Mutating an antibody Fv against a BON domain-containing protein

The target is a BON domain-containing protein from Actinomycetes, possibly just one domain of it: MGGIVSRADLLKVFLRPDDDLAAEIRGEVVDRLFPVSHRGVKVDVTHGVATLTGSVRDTQLIPVATRLSQAVEGVVSVNCHLEGMPST

The starting binder is an antibody Fv: VH: EVQLVQSGAEVKKPGESLKISCKGSGYEFELRATSWVRQMPGKGLEWMGFIRPIFSEINYAPSFQGQVTISADKSISTAYLQWSSLKASDTAMYYCARAMTLTPKSPFLSWGQGTLVTVSS VL: DIQMTQSPSSLSASVGDRVTITCRASQSISNKLAWYQQKPGKAPKLLIYAASILLSGVPSRFSGSGSGTDFTLTISSLQPEDFATYYCQQSESALLTFGQGTKVEIK

Computed backbone of the complex, before any changes:
Amino acid sequence: MGGIVSRADLLKVFLRPDDDLAAEIRGEVVDRLFPVSHRGVKVDVTHGVATLTGSVRDTQLIPVATRLSQAVEGVVSVNCHLEGMPST
Amino acid sequence: EVQLVQSGAEVKKPGESLKISCKGSGYEFELRATSWVRQMPGKGLEWMGFIRPIFSEINYAPSFQGQVTISADKSISTAYLQWSSLKASDTAMYYCARAMTLTPKSPFLSWGQGTLVTVSS
Amino acid sequence: DIQMTQSPSSLSASVGDRVTITCRASQSISNKLAWYQQKPGKAPKLLIYAASILLSGVPSRFSGSGSGTDFTLTISSLQPEDFATYYCQQSESALLTFGQGTKVEIK
């Protein structure tokens, strides 16, 4: 009834830190797609769940931002709450 | 599951053209950079360049600029490496590799199986 | 261009030995250093990224250390399946570069 499998092997699995995921989303998604309005966008990652909030000018790029954020290795899910800026 | 499947081995003569392929599956191919890496017989690994299709972004290592063409067809999730006129010194194993992160400045997590190109008279 | 210099170029060791491979960058690359294992006839396999983080499924006998310009891959107890060539790679620069490789042979 003794175990022959050590739990030490399971402890070697690394998850990417939330701050690394947030930085990748900021640099490779938000800043890349929204070079004019990126300052109005907040990126938060908690336990691999990314949340994007704020206003952007090019609303047709919001689905692209979601797809790119989802493609970041280690991101579990994306809550995209980006919306359009009023023009005036 | 992520896979990169390369086209088969090639035996060519100097001066011939060649285009080899790398098909990615299990991920959104167009969103991630795909790199090409050369390994000459008995030699180390050399990064040749990358393509990131969503931004139409292509970049070459200086020693390969003008020597090869990197391209992609995102409708079939396939990257290409091509020569207009092969030289005997192009004899090598060629790998495609997927970047671990969205940035092209990244380690390579997933690799194709390699395509052996032999160029001889 | 950031040049990566590995040492030694080859080594022979016995099963159970501690093996150390070094990689030196020509300028600081922070922790942007990866280690790959390549067995004959096969594609390279990523072992370590960010200088010290083991990829899932890599045996715990492998470890990486260093930052800036000097980096080390250590195999604490060499196994027969560790016969391979090992490469370091920097990703600090847009021009990615590999070390020239270190061939590890089992006596």
């Amino acid at each position: 009834m003794g175990g022959i499998v050590s739990r030490a092997d399971l402890l070697k699995v690394f998850l990417r830190p939330d701050d690394d995921l947030a930085a990748e989303i900021r640099g490779e998604v938000v800043d890349r797609l929204f070079p004019v309005s990126h300052r109005g966008v907040k990126v938060d990652v908690t336990h691999g769940v990314a949340t994007l909030t704020g206003s952007v000018r090019d609303t047709q790029l919001i689905p692209v931002a979601t797809r790119l954020s989802q493609a970041v290795e280690g991101v579990v899910s994306v809550n995209c709450h980006l919306e359009g800026m009023p023009s005036t | 599951e992520v896979q990169l499947v390369q086209s088969g081995a090639e035996v060519k003569k100097p001066g011939e053209s060649l285009k080899i392929s790398c098909k990615g599956s299990g991920y959104e191919f167009e969103l991630r950079a795909t790199s090409w890496v050369r390994q000459m017989p008995g030699k180390g690994l050399e990064w040749m360049g990358f393509i990131r299709p969503i931004f139409s972004e292509i970049n070459y290592a200086p020693s390969f600029q003008g020597q090869v063409t990197i391209s992609a067809d995102k409708s079939i999730s396939t990257a290409y490496l091509q020569w207009s006129s092969l030289k005997a010194s192009d004899t090598a194993m060629y790998y495609c590799a997927r970047a671990m992160t969205l940035t092209p400045k990244s380690p390579f997590l997933s690799w194709g199986q390699g395509t052996l190109v032999t160029v001889s008279s | 261009d950031i040049q990566m210099t590995q040492s030694p170029s080859s080594l022979s060791a016995s099963v159970g030995d501690r093996v150390t491979i070094t990689c030196r960058a020509s300028q600081s690359i922070s922790n942007k250093l990866a280690w790959y294992q390549q067995k004959p006839g096969k594609a390279p396999k990523l072992l370590i990224y960010a200088a010290s983080i083991l990829l899932s499924g890599v045996p715990s006998r492998f470890s990486g250390s260093g930052s800036g310009t000097d980096f080390t891959l250590t195999i604490s107890s060499l196994q027969p399946e560790d016969f391979a060539t090992y490469y370091c790679q920097q990703s600090e620069s847009a021009l990615l570069t590999f070390g020239q490789g270190t061939k590890v042979e089992i006596k």

The site has a helical part and a loop part. The helices supply acidic Asp20, Glu24 and Glu28, basic Arg32 and Arg67, and nonpolar Val29, Val64, Leu68 and Ala71. The loops add the stretch from Val13 to Pro17, along with Val72 and Glu73.

Binder residues carry H: for the heavy chain or L: for the light chain, and residues without a prefix belong to the target. Numbering is sequential along each chain and follows no antibody scheme. All structures and binding outcomes here are computed predictions, and none comes from an experiment. Each trial is built on, and compared with, the best design so far, which I call the reference.

Trial 1. H:Glu30, in CDR-H1, forms a salt bridge with the target's Arg67 and is mutated to Gln. Given this mutation, predicted binding stays about level. The neutral amide finds no lasting contact with the target, so this salt bridge seems to be worth little, perhaps because H:Glu28 also pairs with Arg67. The starting design remains the reference.

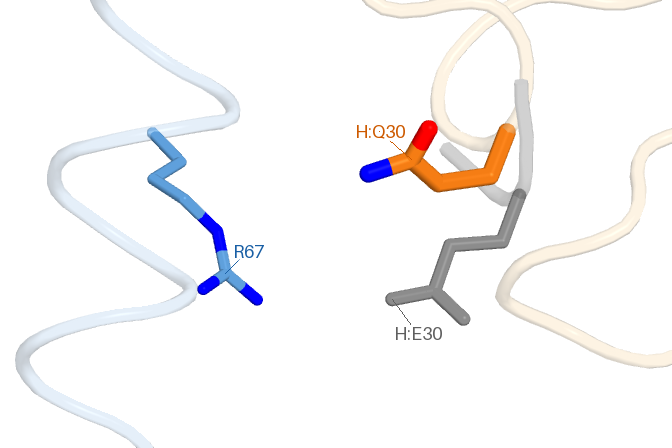
H:Glu30 to Gln beside Arg67, with the old side chain in gray, the new one in orange and the target in blue. Throughout, dashed lines are the polar contacts of just the one model drawn; the discussion ignores those that don't recur across predictions.

Trial 2. H:Leu31 to Phe is combined with H:Phe55 to Ile. The leucine rests against Arg67 and Leu68, and the phenylalanine, in CDR-H2, against Arg32 and Leu33. This variant is predicted to lose affinity and is set aside. Its placement on the target is too uncertain to read contacts from. One nonpolar side chain grows while another shrinks, and the trial cannot separate their effects.

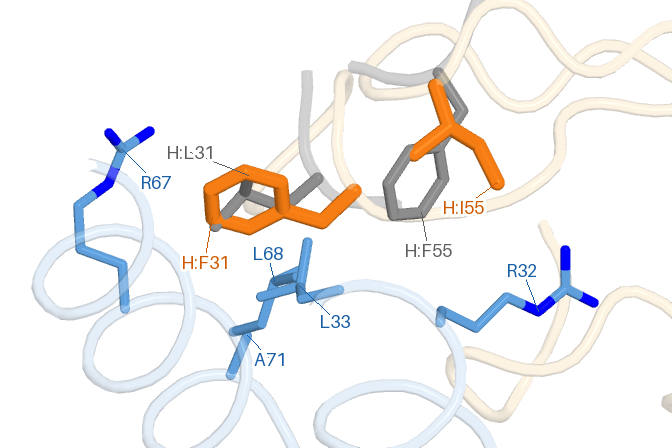
H:Leu31 to Phe and H:Phe55 to Ile, with target Arg32, Leu33, Arg67, Leu68 and Ala71.

Trial 3. The mutations are H:Leu31 to Met, at the contact with Arg67 and Leu68, and H:Glu57 to Asp, at a CDR-H2 salt bridge with Arg32. The variant is expected to bind less avidly than the reference, which stays in place. No reliable bound structure emerges. Aspartate keeps the charge but is one methylene shorter, so it may reach Arg32 less easily, although the methionine could also contribute.

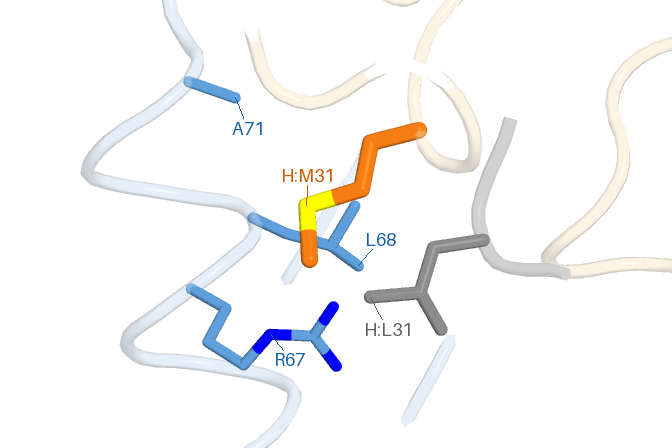
H:Leu31 to Met, with target Arg67, Leu68 and Ala71.

Trial 4. H:Leu102 to Tyr alters a CDR-H3 residue whose backbone hydrogen-bonds to Glu24 and whose side chain nestles among Glu28, Leu68, Ala71 and Val72. Once it is made, the binder is predicted to grip the target more loosely, so the leucine stays. The variant cannot be placed with confidence. My inference is that a space suited to an aliphatic side chain has trouble accepting a long, rigid ring with a polar tip.

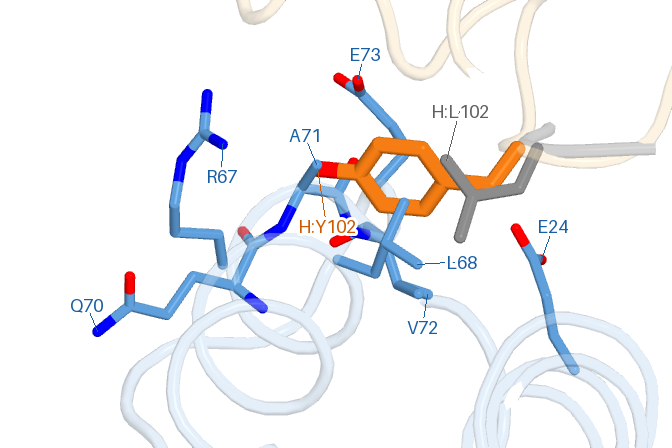
H:Leu102 to Tyr laid onto the reference's pose, with target residues including Glu24, Leu68, Ala71 and Val72.

Trial 5. H:Arg98 to Ile replaces the residue at the base of CDR-H3 that forms a salt bridge with Glu73. I'd call it a loser for predicted binding, and it is not kept. There is no trustworthy model of the new contacts, but a short hydrocarbon cannot pair with a carboxylate. Losing that pairing is a plausible cause, as is a change in how the loop is supported.

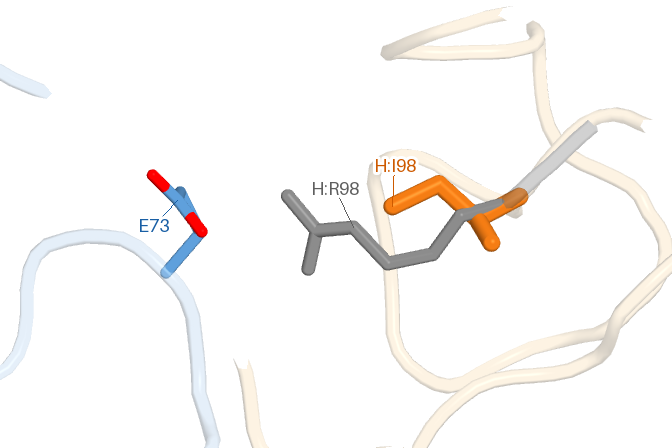
H:Arg98 to Ile laid onto the reference's pose, beside target Glu73.

Trial 6. H:Arg32, in CDR-H1, hydrogen-bonds to the backbone of Ala71 and is mutated to Lys. With this mutation, computed binding rises. The lysine keeps the hydrogen bond, lies against Ala71 and adds a salt bridge to Glu73, while neighboring H:Leu31 now reaches Ala71 too. Since the charge is unchanged, the gain probably comes from geometry, with the more compact amine fitting where it can serve both partners. This variant becomes the reference.

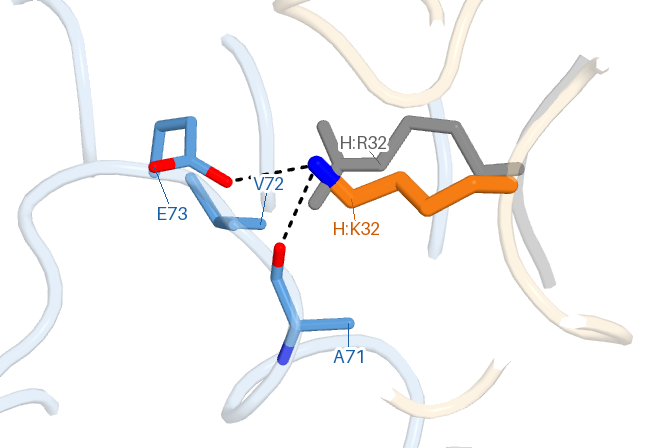
H:Arg32 to Lys, with target Ala71, Val72 and Glu73.

Trial 7. H:Leu31 to Tyr comes with L:Tyr49 to Phe. The leucine touches Arg67, Leu68 and Ala71, while the framework tyrosine only grazes Arg16. The variant loses predicted affinity and is discarded. L:Phe49 settles against Arg16 and L:Ser56 meets Lys12, but H:Tyr31 holds only Arg67 and Leu68, and the salt bridge from H:Glu30 to Arg67 disappears. The disturbance around CDR-H1 may outweigh the light chain's new contacts, though neither mutation is tested alone.

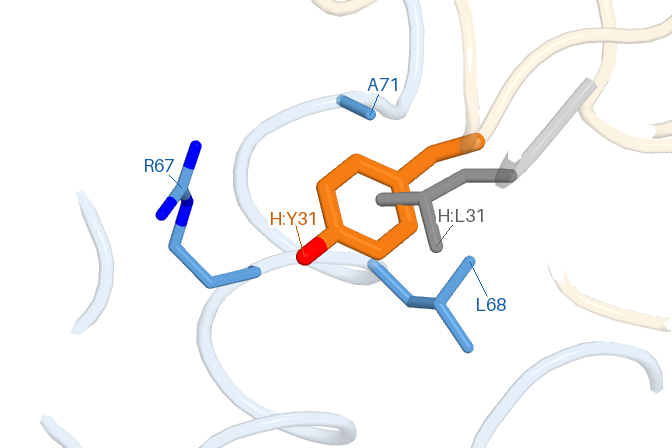
H:Leu31 to Tyr, with target Arg67, Leu68 and Ala71.

Trial 8. H:Leu31 to Glu puts an acid where the leucine meets Arg67, Leu68 and Ala71. This variant is predicted to bind far less avidly than the reference and is dropped. It yields no dependable bound structure. Although Arg67 offers an opposite charge, Leu68 and Ala71 are nonpolar, so the likely problem is losing hydrophobic contact while pressing a carboxylate against a greasy surface.

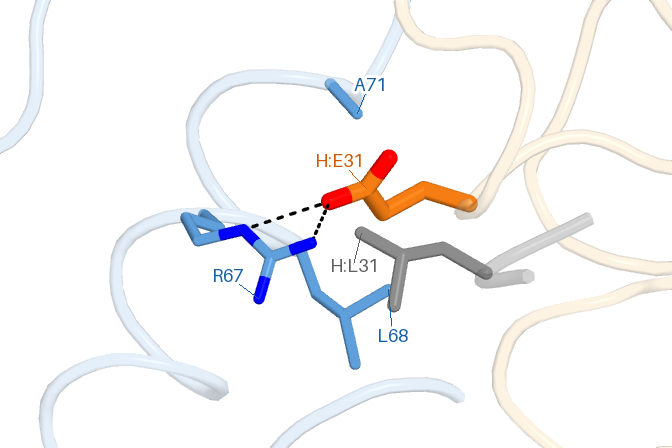
H:Leu31 to Glu, with target Arg67, Leu68 and Ala71.

Trial 9. H:Ile54 to Glu changes a CDR-H2 residue that leans on Leu68. With it in place, the binder is expected to hold the target more loosely, and the reference stands. H:Glu54 makes a salt bridge with Arg67, but H:Glu28 loses its own and now touches Ala71, which H:Leu31 no longer reaches. The binder appears to have swapped one partner of Arg67 for another and paid for it in nonpolar packing.

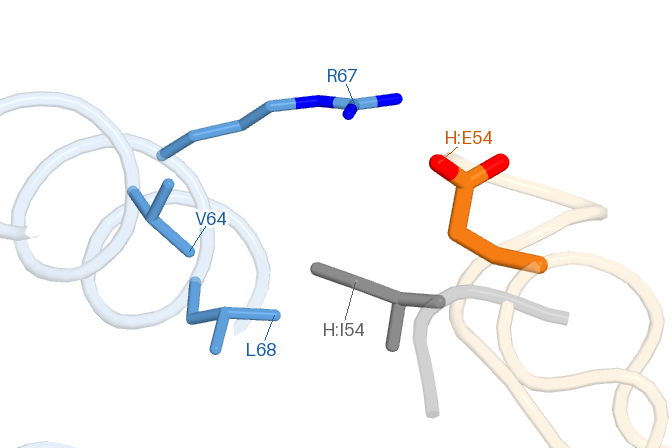
H:Ile54 to Glu, with target Val64, Arg67 and Leu68.

Trial 10. H:Ile54 to Phe is paired with L:Ile53 to Arg. The first isoleucine touches Leu68, while the second, in CDR-L2, has no consistent partner. On the predictions, I'd call the pair a winner. H:Phe54 lies against Val64, and L:Arg53 rests on Pro17 and forms a salt bridge with Asp20. H:Leu102 also picks up contact with Ala71, and H:Leu109 with Phe14. A broader footprint probably explains the gain, though I can't divide the credit. Both mutations join H:Lys32 in the reference.

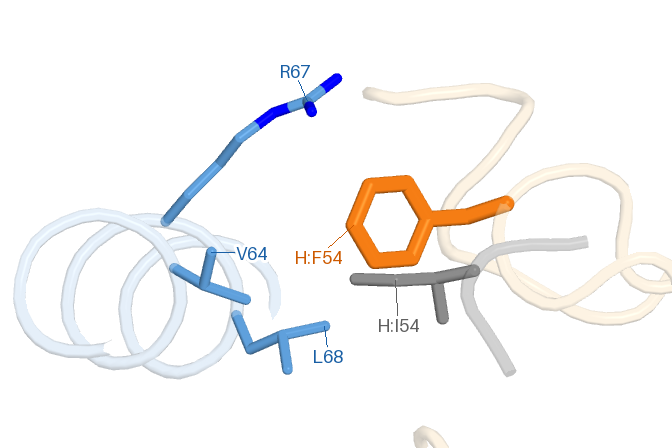
H:Ile54 to Phe, with target Val64, Arg67 and Leu68.

Trial 11. H:Leu102 to Tyr and H:Leu109 to Ala both fall in CDR-H3. H:Leu102 contacts Glu28, Ala71 and Val72 and bonds to Glu24 through its backbone, while H:Leu109 touches Phe14 and Glu73. Given both mutations, predicted binding drops sharply, and neither is kept. The bound arrangement is unresolved. Tyrosine was already unfavorable alone in trial 4, and trimming H:Leu109 to a methyl group plausibly removes further support.

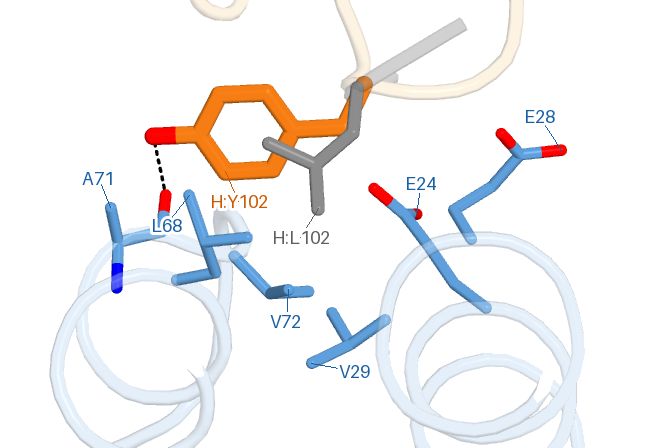
H:Leu102 to Tyr, with target Glu24, Glu28, Val29, Leu68, Ala71 and Val72.

Trial 12. The mutations are H:Glu30 to Val, H:Leu31 to Met and H:Leu102 to Trp. The old residues respectively pair with Arg67, cover the patch around Leu68, and sit among Glu24, Glu28, Ala71 and Val72. The variant is computed to lose a great deal of affinity and is rejected. Without a credible pose I can only suspect the bulky tryptophan, by analogy with tyrosine at that position, and the other mutations may add to the loss.

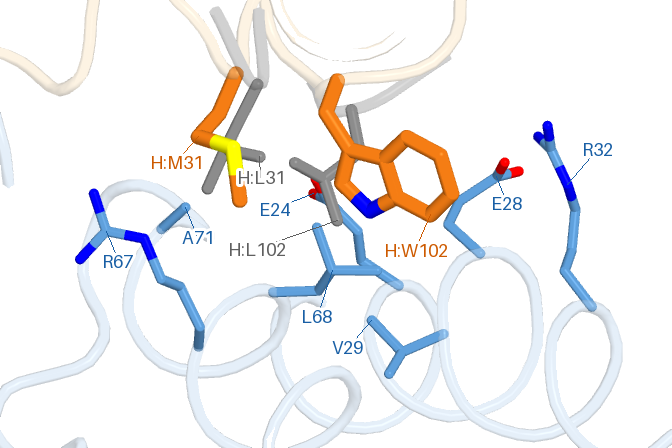
H:Leu102 to Trp and H:Leu31 to Met, with target residues including Glu24, Glu28, Arg67, Leu68 and Ala71.

Trial 13. H:Arg52 to His changes a CDR-H2 residue lying near the like-charged Arg32, and H:Leu102 to Glu changes the residue that contacts Glu24, Glu28, Ala71 and Val72. The variant is expected to bind much less avidly, leaving the reference as it is. Its contacts cannot be assigned. A carboxylate in a partly nonpolar hollow flanked by two target glutamates looks costly. Removing H:Arg52 may hurt too, since it pairs with the target's Glu28 in the starting design.

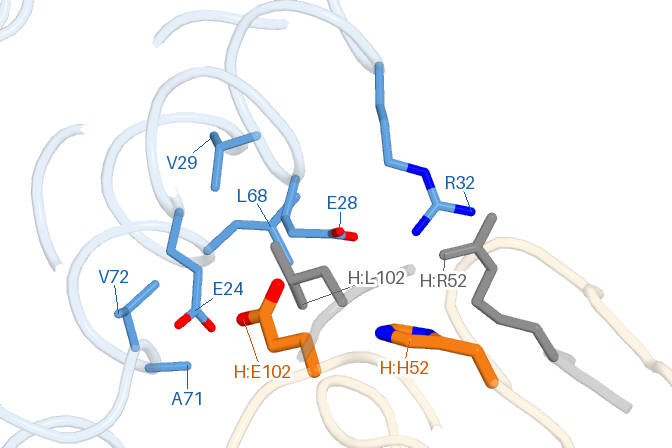
H:Leu102 to Glu and H:Arg52 to His, with target residues including Glu24, Glu28, Arg32, Ala71 and Val72.

Trial 14. H:Leu31 to Met, over Arg67, Leu68 and Ala71, is combined with H:Thr101 to Asn, where CDR-H3 touches Glu24. Once both are made, the modelled grip is about as tight as before, so the reference is unchanged. H:Met31 keeps Arg67 and Leu68 but lets go of Ala71, which H:Glu28 now touches, and H:Asn101 hydrogen-bonds to Glu24. Either both mutations are tolerated or their effects cancel. The first reading would point to H:Glu57 to Asp as the trouble in trial 3, although the backgrounds differ.

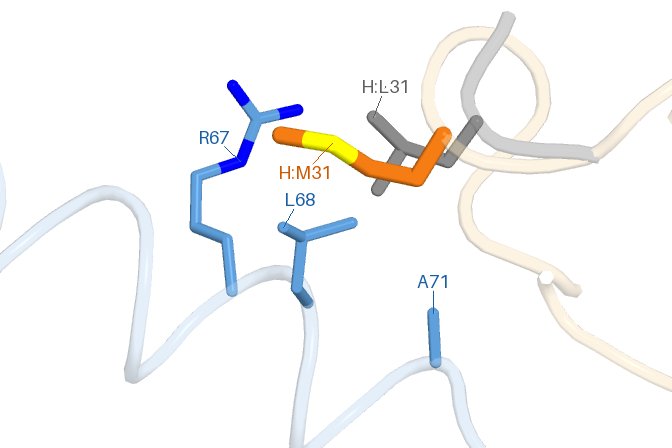
H:Leu31 to Met, beside target Arg67, Leu68 and Ala71.

Trial 15. H:Phe54 to Val shrinks the residue on Val64, while L:Leu55 to Phe enlarges the CDR-L2 residue on Phe14. I'd call this combination a loser for predicted binding, and it is left behind. H:Val54 has no persistent contact, and L:Phe55 simply keeps the partner the leucine had. Valine is probably too short to reach the helix that both isoleucine and phenylalanine touch, but the light-chain mutation could share the blame.

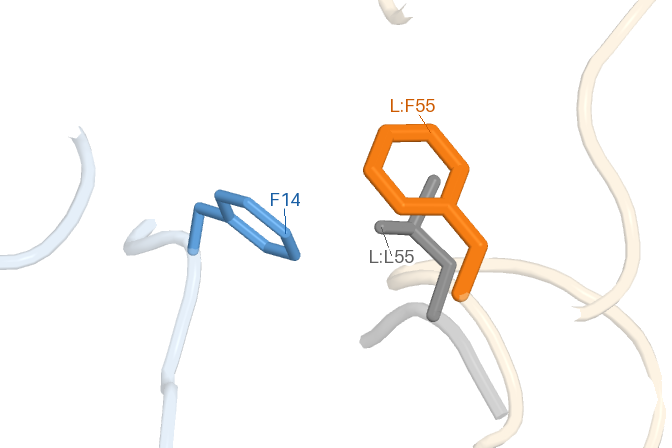
L:Leu55 to Phe, beside target Phe14.

Trial 16. H:Thr101 to His and H:Leu102 to Val alter neighbors that both contact Glu24, with the leucine also against Glu28, Ala71 and Val72. Given the pair, computed binding drops, and the reference is retained. H:Val102 keeps those partners and the backbone hydrogen bond, H:His101 touches and hydrogen-bonds to Glu24, and H:Met100 gains contact with Glu73. These local contacts don't explain the drop. Farther off, L:Arg53 loses its salt bridge with Asp20, which may be part of the cost.

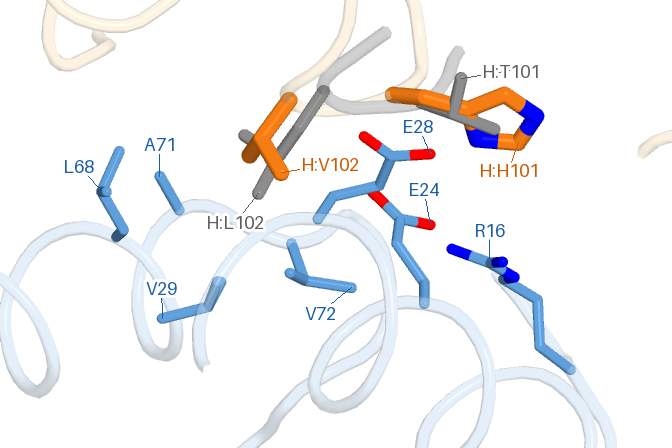
H:Leu102 to Val and H:Thr101 to His, with target residues including Arg16, Glu24, Glu28, Ala71 and Val72.

Trial 17. The mutations are H:Leu31 to Phe, H:Met100 to Leu and H:Thr103 to Ser. Beforehand, the leucine covers Arg67, Leu68 and Ala71, while in CDR-H3 the methionine touches Phe14 and the threonine Glu28. The variant is predicted to gain affinity and becomes the reference. H:Phe31 and H:Ser103 keep their predecessors' partners, and H:Leu100 reaches Glu73 as well as Phe14. H:Glu28 gains contact with Ala71, while H:Lys32 loses its hydrogen bond to that residue's backbone. Snugger packing is a reasonable guess, but no single mutation can take the credit. Since H:Phe31 is acceptable here, the loss in trial 2 may reflect H:Phe55 to Ile or the different background.

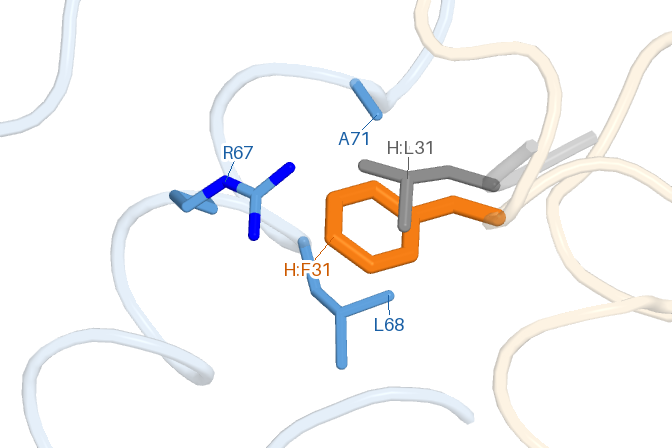
H:Leu31 to Phe, with target Arg67, Leu68 and Ala71.

The design from trial 17 is the best overall and is predicted to bind far better than the start, with a confidently modelled interface. It carries H:Leu31 to Phe, H:Arg32 to Lys, H:Ile54 to Phe, H:Met100 to Leu, H:Thr103 to Ser and L:Ile53 to Arg.

Its sequence is: VH: EVQLVQSGAEVKKPGESLKISCKGSGYEFEFKATSWVRQMPGKGLEWMGFIRPFFSEINYAPSFQGQVTISADKSISTAYLQWSSLKASDTAMYYCARALTLSPKSPFLSWGQGTLVTVSS VL: DIQMTQSPSSLSASVGDRVTITCRASQSISNKLAWYQQKPGKAPKLLIYAASRLLSGVPSRFSGSGSGTDFTLTISSLQPEDFATYYCQQSESALLTFGQGTKVEIK

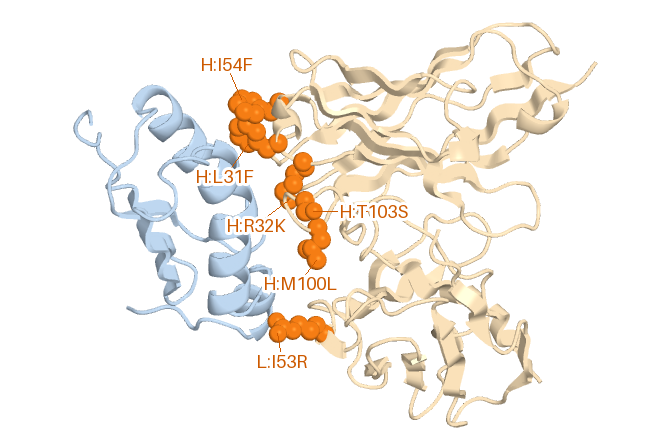
The whole final complex, with the target in pale blue, the binder in pale orange and the side chains that differ from the start as orange spheres.

So what does this target want? The predictions favor a nonpolar center, with H:Leu102 against Ala71, Val72 and Glu28 and its backbone bonded to Glu24. Every variant replacing that leucine fares worse, though only tyrosine is tested alone. Beside it, H:31 suits a hydrophobic side chain over Arg67, Leu68 and Ala71, with Leu, Met and Phe each workable in some setting. H:54 seems to need a nonpolar residue large enough to reach Val64 or Leu68, while H:Leu100 and L:Leu55 cover Phe14.

Around that center, the predictions favor complementary charges. Glu73 takes both H:Arg98 and H:Lys32, each supported by a single-mutation trial. Asp20 pairs with L:Arg53, and the target's Glu28 with H:Arg52. Arg67 is served by H:Glu28 and H:Glu30, and the latter's charge appears dispensable.

The things to avoid, on these predictions, are acids at H:31 or H:54, large rings or a negative charge at H:102, and loss of the arginine at H:98. Shortening H:Phe54, H:Phe55, H:Glu57 or H:Leu109 also looks risky, though that evidence comes only from combined mutations. An added salt bridge or hydrogen bond does not ensure better predicted binding here, so check which existing contacts it displaces.